Mutating a nanobody against the Arf-GAP domain of CNT-1

The target was the Arf-GAP domain of Caenorhabditis elegans CNT-1 (Arf-GAP with ANK repeat and PH domain-containing protein).

Target sequence: TTAFEQVRRVPGNEVCADCGSPAPKWVSINLGVVLCIECSGAHRSLGVQTSKVRSLCMDSIDNELRDVLLALGNRQVNEIFLAHLPPADSIVPPQINEKSARPAREAWIKAKYVERRFAVAEDTRA

Starting nanobody, numbered sequentially along the chain: QWQLVESGGGLVQAGGSLRLSCTASGFPLTLLVVGWYRQTAGNEREWVALINRYDRTLYADSVKGRFTISRDNAKNTVYLQMNSLKPEDTAVYYCTALILRLRLHRLQLYWGQGTPVTVSS

All structures and outcomes described here were predicted by computer modelling and, though plausible, have not been checked by experiment.

Round 1. H105Q, in the binder's CDR3, ranked worse than the starting design, which remained the running best. His105 had rested against target Leu31 and Thr50, with hydrogen bonds from its backbone to target Asn30 and from its ring to the backbone of target Tyr113. Glutamine kept the Thr50 and Tyr113 contacts but lost Leu31 and Asn30, suggesting that a flexible amide filled this site less well than a ring.

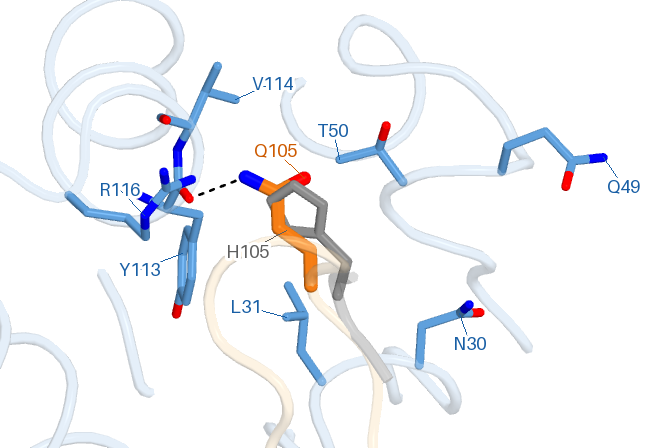
H105Q is shown near target Asn30, Leu31, Thr50 and Tyr113, with the old side chain gray, the new one orange and target residues blue. In every panel, a dashed line is a polar contact in that particular model; the text goes by what most predictions agree on, which may be fewer bonds.

Round 2. L102N, also in CDR3, ranked far worse and was dropped. Leu102 had lain against target Ile80, Phe81 and Glu122, its backbone hydrogen-bonded to the glutamate. With asparagine, the model could not place the binder reliably. The two side chains are similar in size, so the likely problem was a polar group facing a hydrophobic patch.

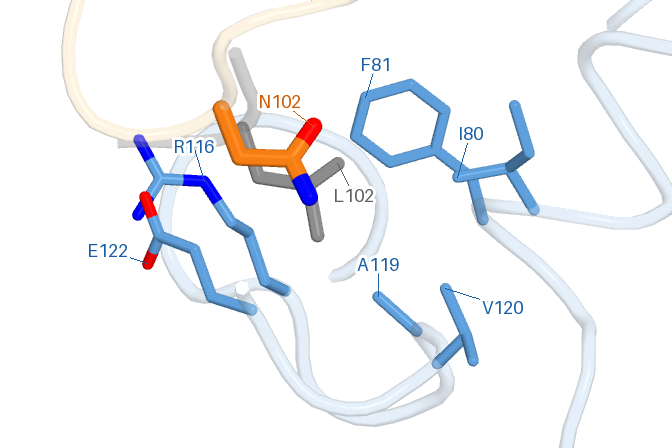
L102N is shown with target Ile80, Phe81 and Glu122.

Round 3. L102W ranked worse than the running best. Tryptophan touched target Phe81, Arg116, Ala119 and Glu122, but gave up Ile80 and the backbone hydrogen bond to Glu122. Binder Leu32 also lost touch with target Ile80. Hydrophobic character alone seemed insufficient, perhaps because the bulky indole could not sit where leucine had.

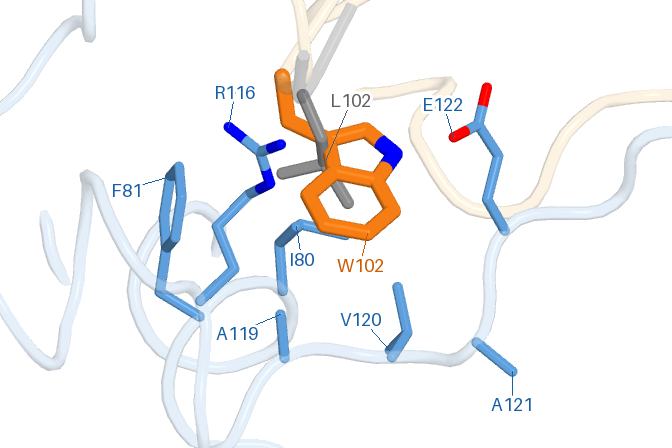
L102W is shown with target Ile80, Phe81, Arg116, Ala119 and Glu122.

Round 4. Together, N52S in CDR2 and H105L in CDR3 ranked about level with the running best, and neither was kept. Asn52 had hydrogen-bonded to the backbone of target Ala71 and leaned on Gln76, whereas the shorter serine only grazed them. Leu105 lost the hydrogen bond to target Tyr113 but nestled among target Leu31, Thr50, Phe81 and Tyr113. Both mutations may have been neutral, or a gain at one may have offset a loss at the other.

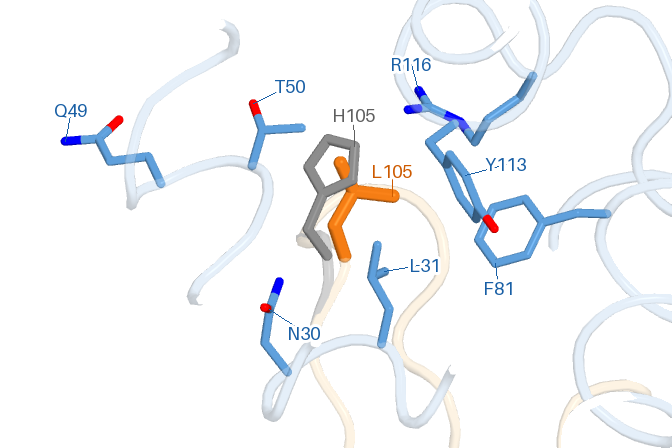
H105L is shown with target Leu31, Thr50, Phe81 and Tyr113.

Round 5. With L102Q, the design ranked worse, so leucine stayed. Glutamine still reached target Ile80 and Phe81, and formed a hydrogen bond to the backbone of target Val120. However, the backbone bond to target Glu122 disappeared, as did hydrogen bonds made by binder Trp47, Asn52 and Tyr54. Taken with asparagine and tryptophan, this pointed to a preference for a medium-sized nonpolar side chain.

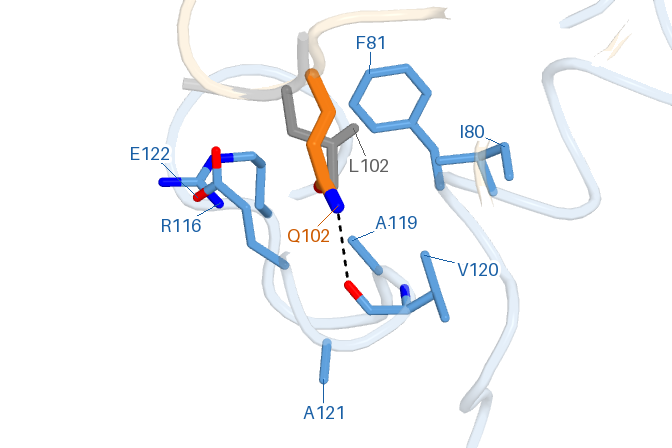
L102Q is shown with target Ile80, Phe81, Val120 and Glu122.

Round 6. The CDR3 mutation R101Y ranked worse and was discarded. Arg101 had only brushed target Glu122, and tyrosine found no lasting partner. Yet the binder shifted on the target, and its framework Trp47 lost contact with target Asp67. A residue with little contact of its own may still influence how its loop sits.

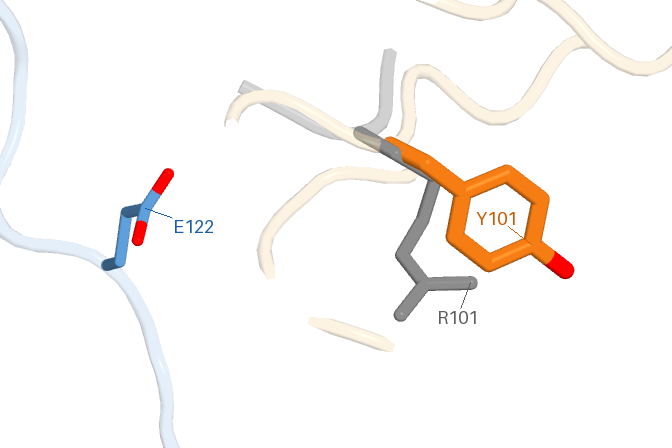
R101Y is shown with target Glu122.

Round 7. The CDR3 pair L100F and R101N ranked worse, leaving the running best unchanged. Phe100 kept leucine's contacts with target Ile80 and Phe81 and added target Leu31, while Asn101 made no stable contact. Binder Tyr37 and Arg45 gained polar interactions, but binder Trp47 and Asn52 lost their hydrogen bonds, and Leu102 came away from target Ile80. The larger ring may have crowded Leu102, although neither mutation was tested alone.

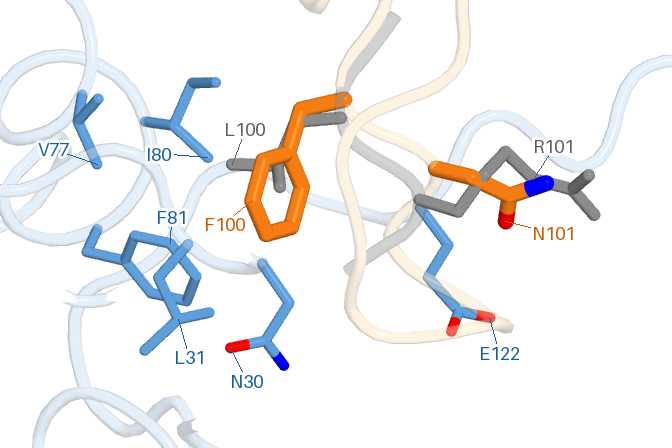
L100F and R101N are shown with target Leu31, Ile80, Phe81 and Glu122.

Round 8. Combining L32H in CDR1 with H105S in CDR3 gave a design that ranked far worse and was set aside. Leu32 had sat against the hydrophobic target residues Leu72 and Ile80, and His105 had covered target Leu31 and Thr50. No dependable arrangement of the new complex emerged. Added polarity at the first site, lost bulk at the second, or both could have been responsible.

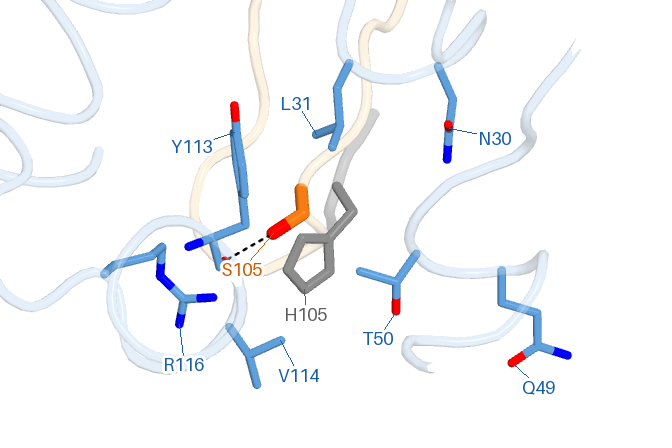
H105S is shown with target Asn30, Leu31, Thr50 and Tyr113.

Round 9. R53H, in CDR2, ranked far worse, and arginine was retained. Histidine preserved the contact and backbone hydrogen bond with target Gln76 but lost the salt bridge to target Glu79. Being shorter and mostly uncharged at neutral pH, it was probably a poor partner for that glutamate. The bridge had also vanished in round 4 without a net penalty, however, so its loss did not fully explain so large a drop.

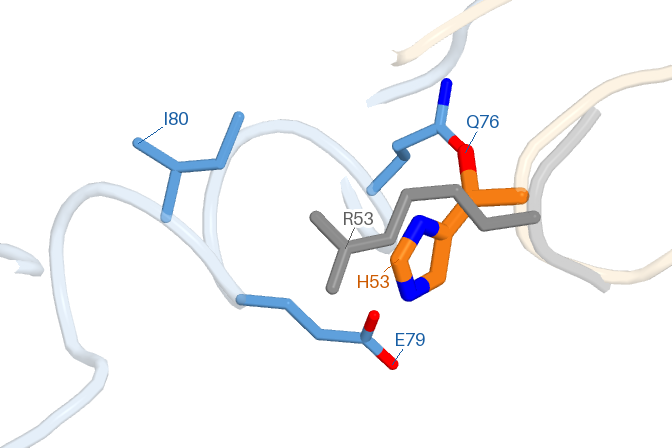
R53H is shown with target Gln76, Glu79 and Ile80.

Round 10. L31I in CDR1 and I99V in CDR3 left the ranking essentially unchanged and were not carried forward. Neither binder position had a persistent contact with the target before or after. Such conservative swaps among aliphatic side chains presumably altered little that the target could sense.

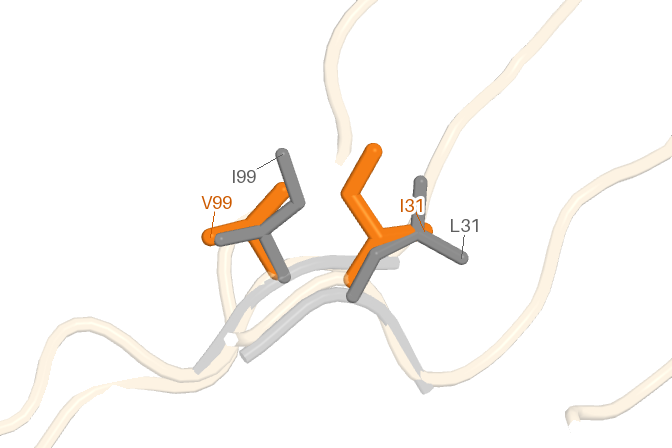
L31I and I99V are shown, with no target residue near enough to be drawn.

Round 11. T30N in CDR1 with L109F in CDR3 ranked better, and this design became the running best. Leu109 had scarcely reached target Glu64, whereas phenylalanine settled against the nonpolar target Val68. Binder Asn30 only skimmed target Ile80, which threonine had contacted more fully. The new hydrophobic contact was a plausible source of the gain, but the mutations came together and their effects could not be separated.

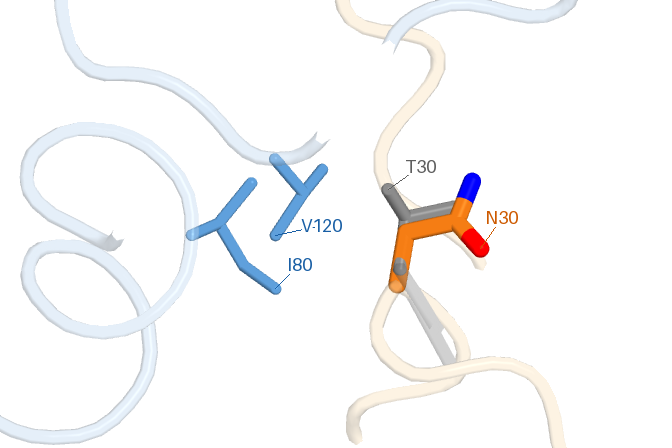
T30N is shown with target Ile80 and Val120.

Round 12. Added to that design, H105F ranked slightly better and was kept. Phenylalanine retained the backbone hydrogen bond to target Asn30 and the contacts with target Leu31 and Thr50. It gave up the hydrogen bond to target Tyr113 and reached Val114 instead. Since glutamine had kept that bond and ranked worse, covering nonpolar surface appeared to matter more here.

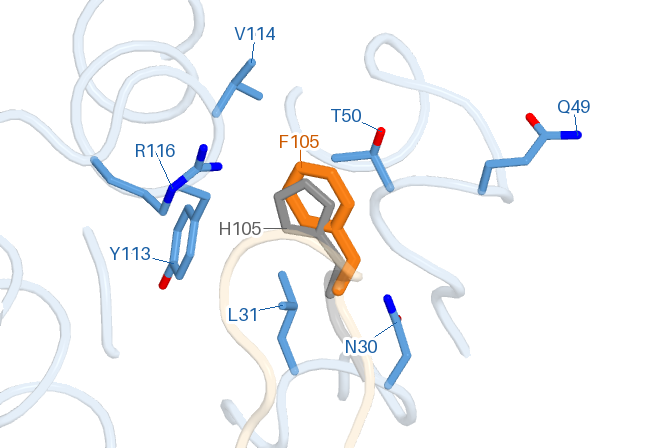
H105F is shown with target Asn30, Leu31, Thr50, Tyr113 and Val114.

Round 13. Y54N in CDR2 plus F105N in CDR3 ranked worse than the running best, and both were dropped. Asn54 still hydrogen-bonded to target Glu79 but lost tyrosine's contacts with target Arg75 and Gln76. Asn105 held on to target Asn30 and Leu31 but no longer reached Thr50 or Val114. The result fitted a preference for nonpolar bulk at binder position 105, though either mutation could have contributed.

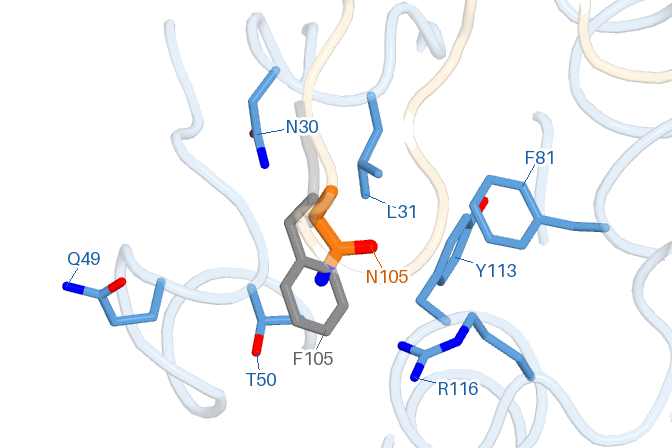
F105N is shown with target Asn30, Leu31 and Thr50.

Round 14. R101M ranked about the same and was not adopted. In the running best, Arg101 now formed a salt bridge with target Glu122, while methionine made no consistent contact. The bridge between binder Arg53 and target Glu79 went too, so neither seemed essential in this setting. Methionine, long and flexible like arginine, may have suited the loop better than tyrosine had in the earlier design.

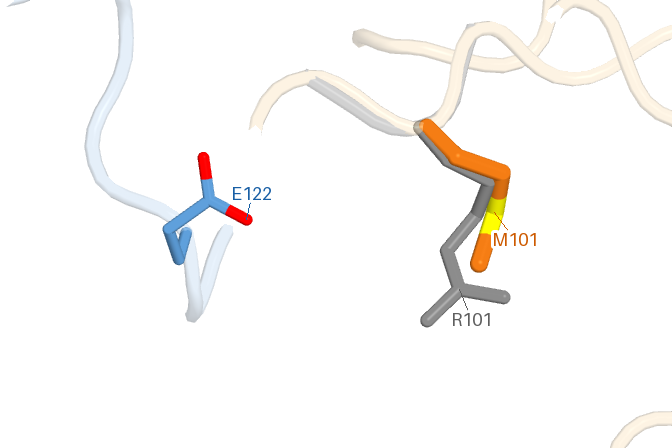
R101M is shown with target Glu122.

Round 15. Y54D, in CDR2, ranked better and was carried forward. Tyrosine had hydrogen-bonded to target Arg75 and Glu79 and lain along Arg75 and Gln76. Aspartate instead formed a salt bridge with Arg75, and binder Arg56 gained a hydrogen bond to the backbone of target Leu72. These gains apparently outweighed the lost ring contacts and the cost of placing a negative charge near target Glu79.

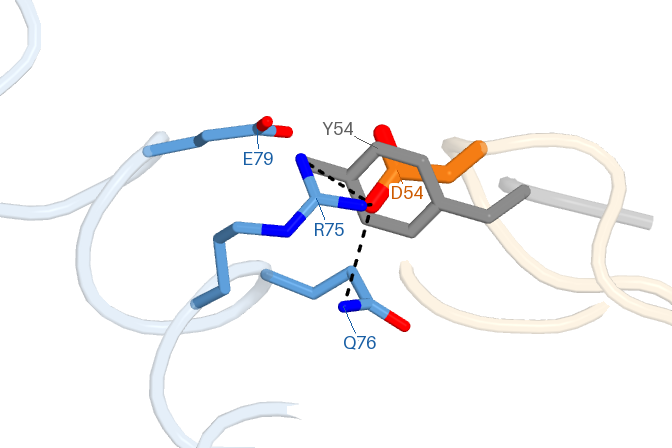
Y54D is shown with target Arg75, Gln76 and Glu79.

The overall best design carried T30N, Y54D, H105F and L109F. It ranked far better than the starting nanobody, and its interface was predicted with confidence.

Final sequence: QWQLVESGGGLVQAGGSLRLSCTASGFPLNLLVVGWYRQTAGNEREWVALINRDDRTLYADSVKGRFTISRDNAKNTVYLQMNSLKPEDTAVYYCTALILRLRLFRLQFYWGQGTPVTVSS

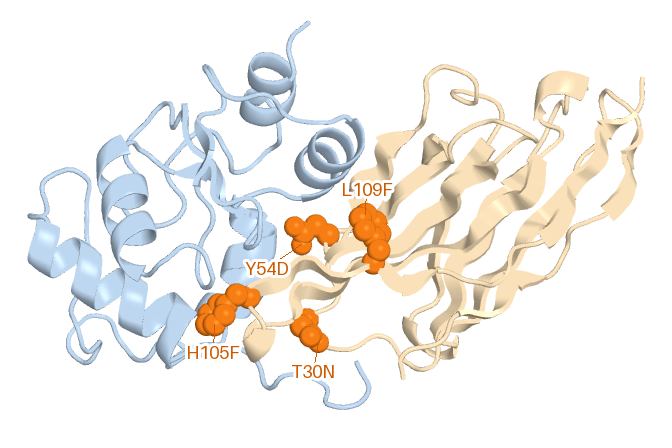
The whole final complex is shown with the target pale blue, the binder pale orange and the side chains that differ from the start as orange spheres.

Against this target, the predictions favored a hydrophobic core built largely from CDR3. Binder Leu100 and Leu102 covered target Ile80 and Phe81, while binder Leu32, Leu98 and Leu107 gathered around target Leu72. Leucine was the best residue tried at binder position 102, and phenylalanine narrowly led at 105, beside target Leu31, Thr50 and Val114. Binder Phe109 extended the nonpolar surface to target Val68, although it was tested only alongside T30N.

Around that core, the predictions favored complementary charges in CDR2, with binder Arg53 facing target Glu79 and binder Asp54 facing target Arg75. Binder Asn52 and Arg56 hydrogen-bonded to the target backbone around Ala71, and binder Arg103 paired with target Glu122. Binder position 101 accepted either arginine or methionine.

The changes the predictions disfavored in the binder were polar or oversized side chains at 102, histidine at 53, tyrosine at 101 and glutamine at 105. Small polar residues at 105, histidine at 32 and phenylalanine at 100 also looked best avoided, though that evidence came only from paired mutations.